Reshaping a minibinder for a Streptomyces SCP2 domain

The target is an SCP2 domain-containing protein from Streptomyces, and the sequence here may be just one domain of it. Its binding site is a largely hydrophobic, mostly helical surface with charged residues at the edges.

Target sequence: MAGLPFELDTEVALHLVDAFLSACGDPDARKFLSPLFSEVPRGGQTLCFRSAEEPAGGFSSWLITCAPDGVQVTRNLPTTSVADATVVAAPSDLLLVVKGRLRPEKPRMTVLGSRPLLDLWLSHAIA

The starting binder, a 63-residue minibinder: MSSFLRRFLKLIERVLKSDPELKKEAYDYLDDVIDKGNIKGRSPHEVFDRLFDAFLEFLARNR

Co-folded model of the target and the binder:
Amino acid sequence: MAGLPFELDTEVALHLVDAFLSACGDPDARKFLSPLFSEVPRGGQTLCFRSAEEPAGGFSSWLITCAPDGVQVTRNLPTTSVADATVVAAPSDLLLVVKGRLRPEKPRMTVLGSRPLLDLWLSHAIA
Amino acid sequence: MSSFLRRFLKLIERVLKSDPELKKEAYDYLDDVIDKGNIKGRSPHEVFDRLFDAFLEFLARNR
Repeated sequence: MAGLPFELDTEVALHLVDAFLSACGDPDARKFLSPLFSEVPRGGQTLCFRSAEEPAGGFSSWLITCAPDGVQVTRNLPTTSVADATVVAAPSDLLLVVKGRLRPEKPRMTVLGSRPLLDLWLSHAIA
Repeated sequence: MSSFLRRFLKLIERVLKSDPELKKEAYDYLDDVIDKGNIKGRSPHEVFDRLFDAFLEFLARNR
């Protein structure tokens, strides 16, 4: 755990995830995020970030559509949603993954689907 | 810019609602980050990302 933020309560961690992802989906962010996804097919590709723990309130999953024209964020209410890549992690780990501070890898978390898409997401933390 | 800042302030309120002393310290810290120009010339999204990282660092320092 050296070099990582302290572990947060589930509700706090997931509120932070929601706030960050919502900011990424803001139209004002579009021109700064769209270059990261310039090589993604025009129809877009989807990332699902899902918490392994359910909060008392709020959201526990997010579906991110990454396309050359930017990012769209939908709170993913169905637990069976299929995406091109999926990460399921403990709340604090999920926060670090969405912020690009932790590489999503097995066995620490569930990682399914497109590694290239996940790598693109991770690169936004520098941009 | 004010849209991202307003979202960020709501986040601080939700995370630190039970600790008003730490909340005031968080606001003072973030005001200092803003004043030192860590955000000048940057896009609104980039500013939010930097303030978000500063807040995470603040939380780590204050347990």

All structures here, and all verdicts on whether binding rises, falls or holds, come from computation rather than measurement.

The target's Leu16, Ala19, Phe20, Ala23 and Leu95 form the middle of the site. Its Asp26 and Asp28 lie toward one edge, near Ala29, Phe32 and Leu33, and its Lys99 and Arg101 toward another. The binder meets this surface mainly with its first and third helices. Every edit is to the binder, and each mutant is built on and compared with the baseline, the best design so far.

The first mutant changes leucine 11 to tyrosine, phenylalanine 48 to methionine and leucine 59 to tryptophan. On the target, Leu11 touches Leu16 and Ala19, Phe48 touches Phe20 and Ala23, and Leu59 touches Phe6. Does this help, hurt or preserve predicted binding? It hurts. The mutant has no reliable placement, so its contacts are unknown. Larger rings may crowd the leucine sites, but no single edit can be blamed.

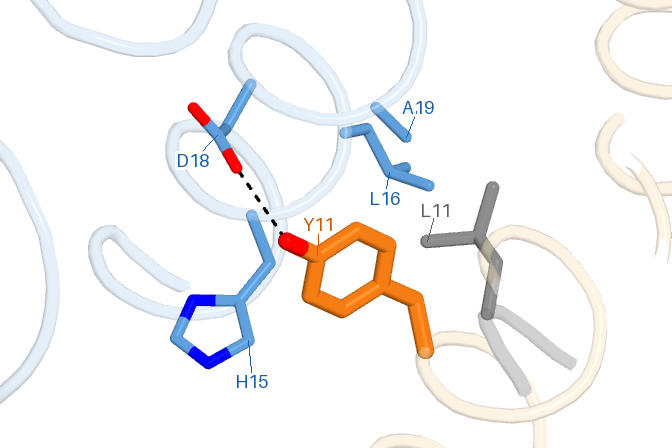
Leucine 11 to tyrosine near the target's His15, Leu16 and Ala19, with the old side chain gray, the new one orange and target residues blue. These views use one predicted model apiece and draw its polar contacts as dashes; the description keeps to bonds found in a majority of the models.

Next come phenylalanine 4 to leucine, leucine 11 to arginine and leucine 59 to glutamate. Phe4, in the first helix, rests against the target's Ala23, Asp26 and Asp28, while both leucines cover hydrophobic residues. Before ordering this mutant, should we expect binding to suffer? Yes, it is predicted to suffer, and the pose is uncertain. Burying charges against nonpolar surface costs them their water, a plausible penalty at positions 11 and 59.

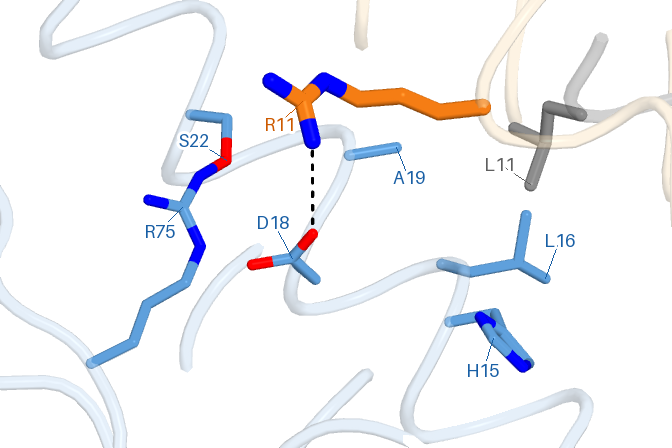
Leucine 11 to arginine, with the target's His15, Leu16, Asp18 and Ala19.

Now take phenylalanine 4 to histidine, arginine 7 to asparagine and phenylalanine 48 to methionine. Arg7 forms a salt bridge with the target's Asp26, and both phenylalanines touch its Ala23. Is the modelled binding tighter or looser than the baseline's? Looser, with no dependable structure. Asparagine is short and uncharged and cannot keep the salt bridge, although losing either phenylalanine could matter too.

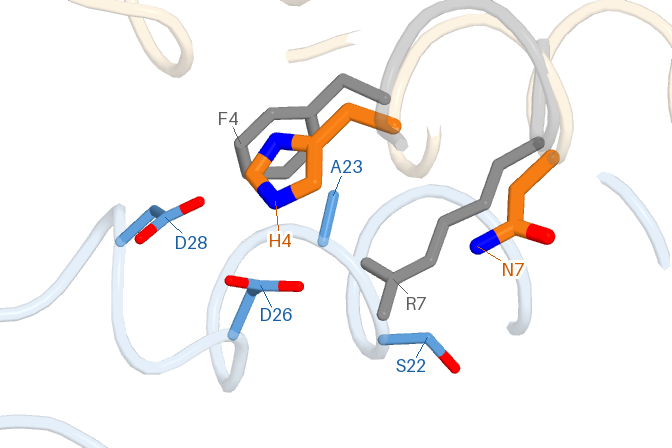
Phenylalanine 4 to histidine and arginine 7 to asparagine, overlaid on the baseline's pose near the target's Ala23, Asp26 and Asp28.

Suppose we swap phenylalanine 48 to valine and aspartate 53 to tryptophan, both in the third helix. Phe48 covers the target's Phe20 and Ala23, and Asp53 pairs with its Lys99 and Arg101. Is that a predicted upgrade? No, a downgrade, and the binder's position is unresolved. Valine may leave a gap where the ring sat, while tryptophan gives up the negative charge that suits this basic edge.

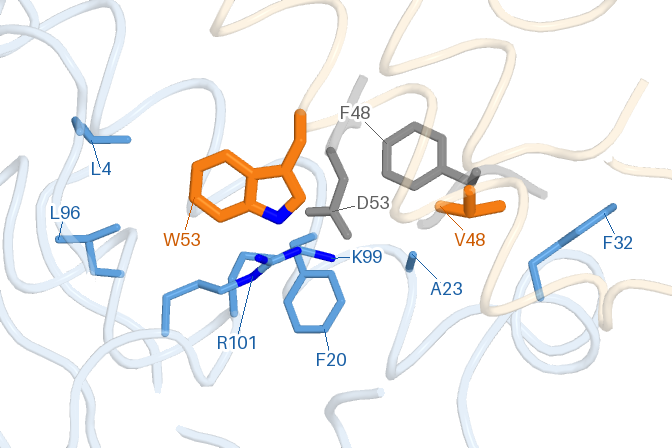
Aspartate 53 to tryptophan and phenylalanine 48 to valine, with the target's Phe20, Ala23, Lys99 and Arg101.

Phe52 sits in the binder's third helix among the target's Leu16, Phe20, Leu95 and Lys99. How would you rate phenylalanine 52 to tryptophan on its own? It hurts predicted binding. No trustworthy pose emerges, but this time one edit is responsible. The enclosed spot probably lacks room for a double ring.

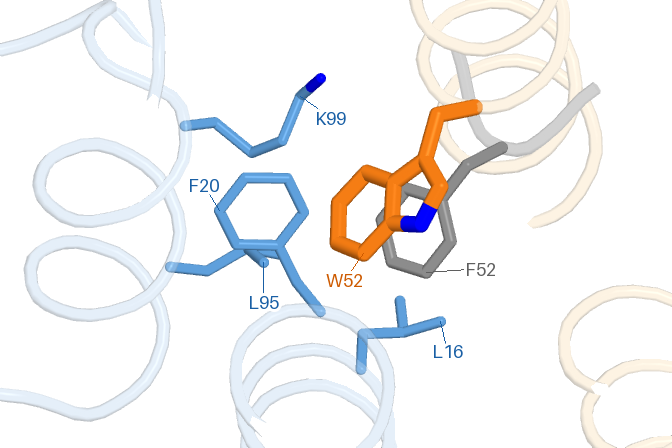
Phenylalanine 52 to tryptophan among the target's Leu16, Phe20, Leu95 and Lys99.

Near the end of that helix, Leu59 leans on Phe6 in a target loop. Would leucine 59 to phenylalanine harm the predicted binding? Yes, it would. Pairing aromatic rings sounds attractive, but the mutant cannot be placed with confidence. Tryptophan and glutamate here also belong to poorer mutants, suggesting that leucine's shape matters along with its hydrophobicity.

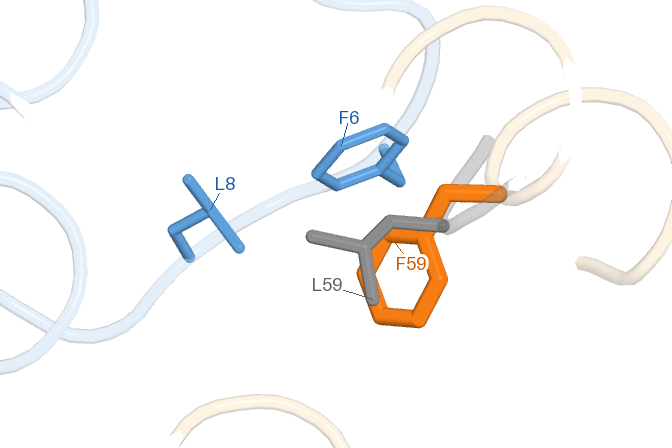
Leucine 59 to phenylalanine beside the target's Phe6 and Leu8.

Another mutant combines histidine 45 to methionine, phenylalanine 52 to valine and aspartate 53 to tryptophan. His45, early in the third helix, touches the target's Ala29 and Leu33. Phe52 fills the central spot, and Asp53 bridges to the target's Lys99 and Arg101. Tighter or looser in the prediction? Looser, again without a credible pose. Lost central packing and lost salt bridges could each explain it, so we learn little about methionine.

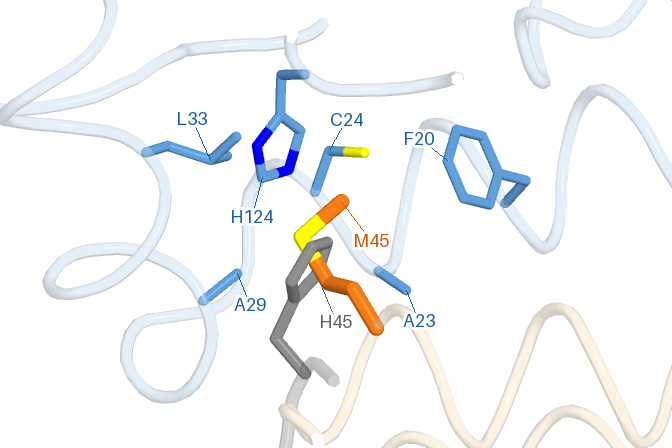
Histidine 45 to methionine near the target's Cys24, Ala29 and Leu33.

Suppose the edits are aspartate 35 to arginine and histidine 45 to phenylalanine. Asp35, in the second helix, has no lasting contact with the target, while His45 meets its Ala29 and Leu33. Would predicted binding improve? Yes, by a large margin, and both edits enter the baseline. Phe45 keeps those neighbors and adds the target's Cys24 and Phe32. Farther along, the binder's Asp53 and Leu56 reach the target's Met1 and Ala60 reaches its Phe6, though Asp49 leaves its Phe20. A nonpolar ring probably suits this hydrophobic patch better than histidine does. Arg35 makes no steady contact, but an indirect contribution cannot be excluded.

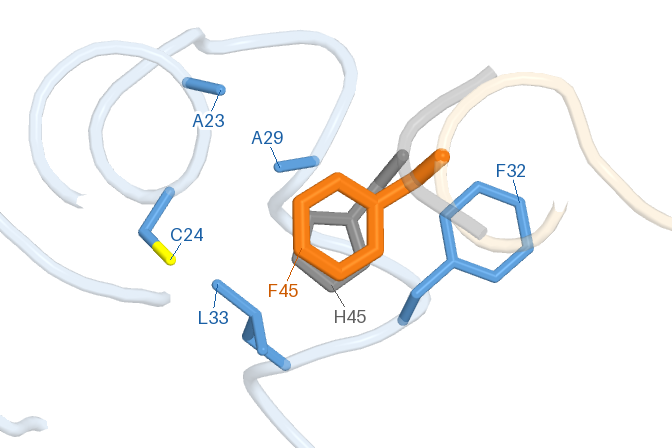
Histidine 45 to phenylalanine among the target's Cys24, Ala29, Phe32 and Leu33.

Consider serine 43 to aspartate, phenylalanine 45 to tyrosine and aspartate 49 to isoleucine. Ser43, in a binder loop, touches the target's Phe32, Phe45 occupies the patch just described, and Asp49 pairs with the target's Lys99. Is the predicted effect helpful, harmful or neutral? Very harmful. Asp43 gains a salt bridge to the target's Lys31, Tyr45 gains its Ala23 but loses its Leu33, and Ile49 trades the Lys99 bridge for contact with its Phe20. The binder's Arg7 also loses packing against the target's Ala23 and Asp26. The new contacts may fail to repay a lost charge pair and a hydroxyl in nonpolar surroundings.

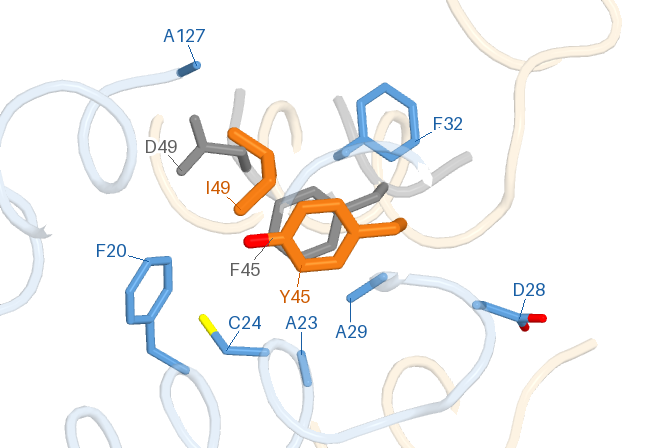
Phenylalanine 45 to tyrosine and aspartate 49 to isoleucine, with the target's Phe20, Ala23, Cys24, Ala29 and Phe32.

What about serine 3 to alanine with leucine 56 to arginine? Ser3, in the first helix, hydrogen-bonds to the target's Asp26, and Leu56, in the third, nestles against its Met1, Leu16 and Leu95. Should we expect damage to binding? Yes, the predicted loss is large, and no convincing pose remains. Arginine would put a positive charge on hydrophobic surface near the target's Lys99. That seems the likelier cause, though alanine also removes a hydrogen bond.

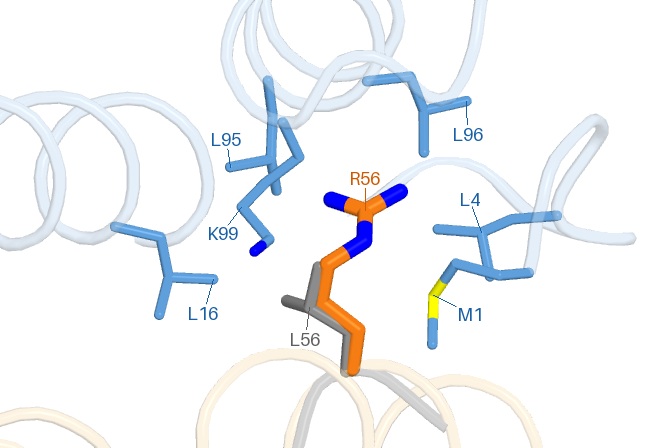
Leucine 56 to arginine, overlaid on the baseline's pose near the target's Met1, Leu16, Leu95 and Lys99.

With the same target neighbors, Met1, Leu16 and Leu95, try leucine 56 to isoleucine alone. Is the modelled binding tighter or looser? Tighter, and the edit joins the baseline. Ile56 keeps the target's Met1 and Leu95 and exchanges its Leu16 for Lys99. The binder's Phe52 now reaches the target's Ala19, and Leu59 its Leu16. Isoleucine has the same size and hydrophobicity but branches nearer the backbone, which may let the helix settle more snugly.

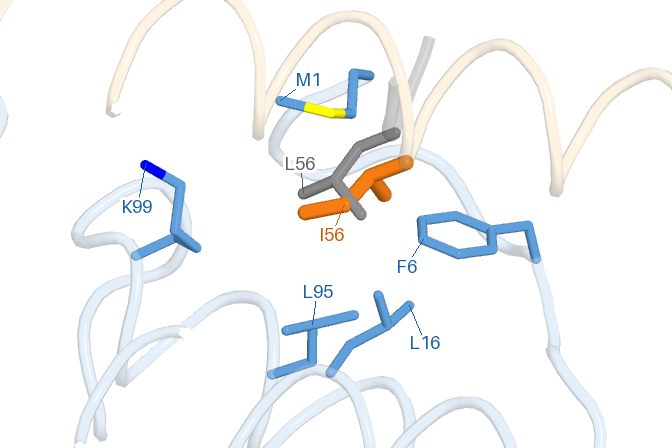
Leucine 56 to isoleucine, with the target's Met1, Leu16, Leu95 and Lys99.

Suppose we make phenylalanine 4 to leucine, tyrosine 27 to phenylalanine and phenylalanine 52 to histidine. Phe4 now touches the target's Asp28, Ala29 and Phe32, and Phe52 its Leu16, Ala19, Phe20 and Lys99. Tyr27, in the second helix, has no regular target partner. Is this a predicted upgrade? Yes, and all three edits carry forward.

His52 still fits against the target's Leu16, Phe20 and Lys99, and adds hydrogen bonds to Lys99 and the backbone of Leu16. Leu4 lies against the target's Ala23, Asp26 and Asp28, while Phe27 stays out of contact. The binder's Phe45 gains the target's Phe20, Ile56 returns from its Lys99 to its Leu16, and Glu46 replaces Ser43 and Pro44 against its Phe32. A compact ring with hydrogen-bonding partners plausibly suits position 52, but the credit cannot be divided. Leu4 also appeared in a poorer mutant, a reminder that companion edits matter.

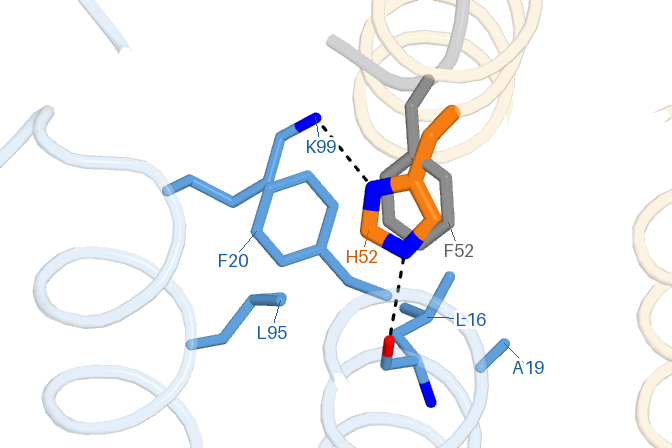
Phenylalanine 52 to histidine among the target's Leu16, Ala19, Phe20 and Lys99.

The binder's Ser3 now hydrogen-bonds to the target's Asp26 and Asp28. How would you rate serine 3 to arginine? About neutral for predicted binding, so the baseline stands. Arg3 forms salt bridges with both aspartates, while the binder's Arg7 loses packing against the target's Asp26 and Ile56 gains its Met1. Water may compete for these edge charges, leaving the bridges worth little more than the hydrogen bonds they replace.

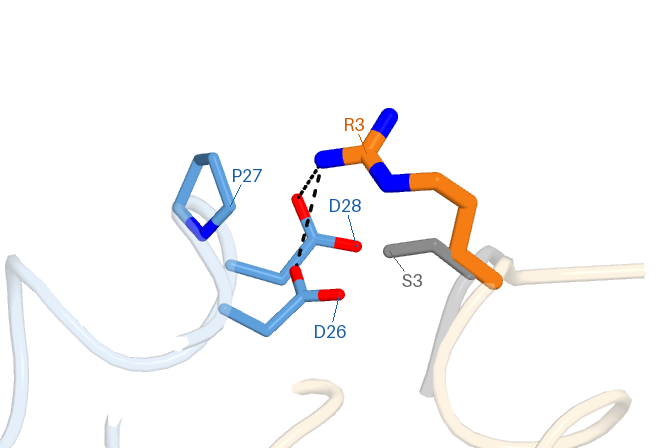
Serine 3 to arginine beside the target's Asp26, Pro27 and Asp28.

Now combine serine 3 to arginine with glutamate 57 to alanine and alanine 60 to valine. Ser3 has its aspartate partners, and late in the third helix Ala60 touches the target's Phe6 while Glu57 makes no persistent contact. Does predicted binding suffer? No, it is essentially unchanged, and the edits are not kept. Arg3 bridges only to the target's Asp26, Ala57 remains uninvolved, and Val60 meets the same Phe6. The extra bulk apparently finds nothing new to cover.

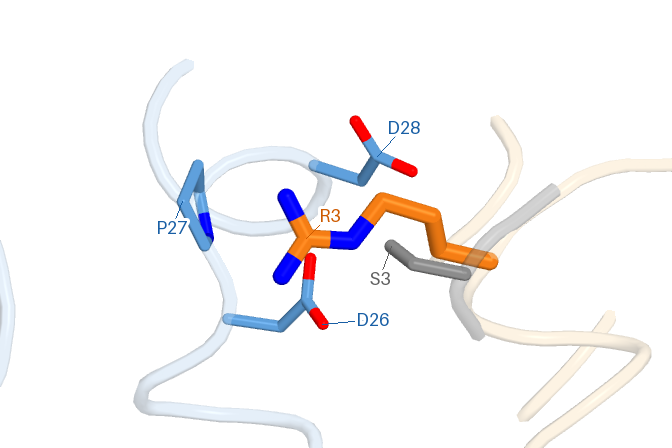
Serine 3 to arginine in the three-edit mutant, with the target's Asp26, Pro27 and Asp28.

Pro44, at the start of the binder's third helix, only grazes the target's Asp28. Does proline 44 to asparagine make modelled binding tighter or looser? Neither, as it roughly matches the baseline, which stays. Asn44 hydrogen-bonds to that aspartate, and the helix's far end gains contact with the target's Met1 and Leu8. However, the binder's Ser3 loses its hydrogen bonds and Arg7 leaves the target's Ala23, so gains and losses may cancel.

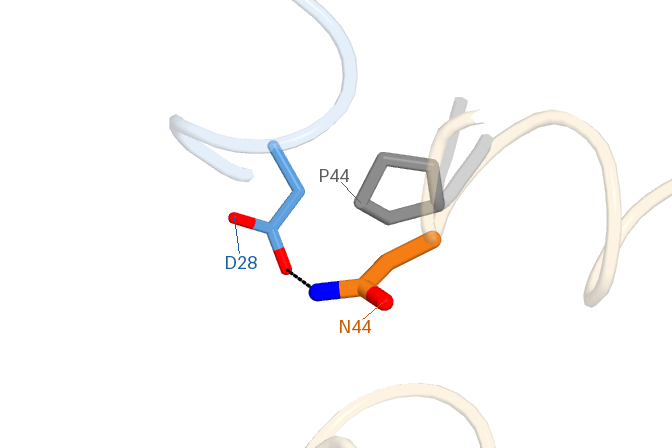
Proline 44 to asparagine beside the target's Asp28.

Suppose serine 3 to arginine comes with only alanine 60 to valine, replacing residues that meet the target's Asp26 and Asp28 and its Phe6, respectively. Is that a predicted upgrade? No, more of a wash. Val60 keeps the target's Phe6, but Arg3 merely brushes its Asp26, Pro27 and Asp28. Arginine's contacts vary between mutants with similar outcomes, suggesting that little depends on them.

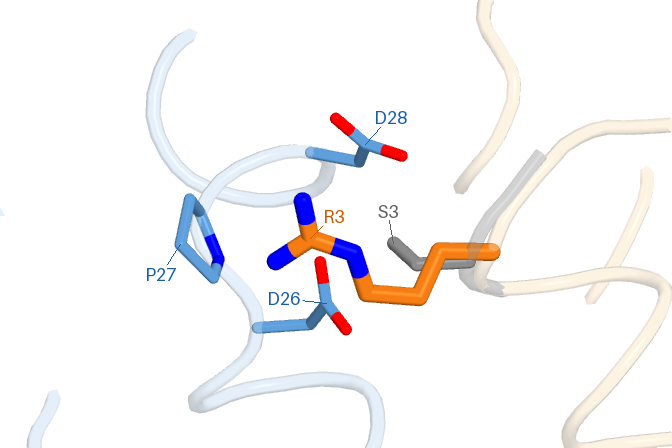
Serine 3 to arginine in the two-edit mutant, near the target's Asp26, Pro27 and Asp28.

The best design overall therefore carries phenylalanine 4 to leucine, tyrosine 27 to phenylalanine, aspartate 35 to arginine, histidine 45 to phenylalanine, phenylalanine 52 to histidine and leucine 56 to isoleucine. Its predicted binding is far better than the starting binder's, and its interface is modelled with confidence.

Final sequence: MSSLLRRFLKLIERVLKSDPELKKEAFDYLDDVIRKGNIKGRSPFEVFDRLHDAFIEFLARNR

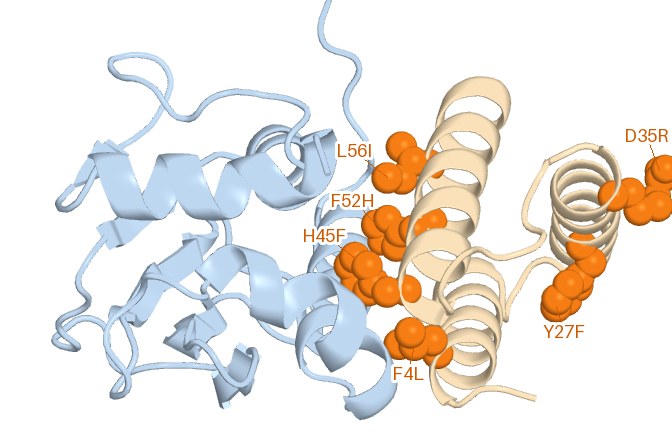
The final complex, with the target pale blue, the binder pale orange and side chains that differ from the start as orange spheres.

For this target, the predictions favor well-fitted hydrophobic side chains across the middle of the site. The binder's Phe45 covers the target's Phe20, Cys24, Ala29, Phe32 and Leu33, and its Phe48 covers Ala19, Phe20 and Ala23. Its Leu11, Phe55 and Ile56 gather around the target's Leu16, with Ile56 also reaching Leu95. At binder position 52, they favor a single ring, with histidine offering hydrogen bonds as well as packing.

At the edges, the favored designs keep complementary charges: the binder's Arg7 against the target's Asp26, Asp49 against its Lys99, and Asp53 against its Lys99 and Arg101. Binder positions 3, 44, 57 and 60 tolerate the edits tried without clear gain. The predictions argue most directly against tryptophan at 52 and phenylalanine at 59. Less certainly, because those edits came in groups, they argue against charges at 11, 56 or 59, against replacing Phe48 with valine or methionine, and against giving up the salt bridges at 7, 49 and 53.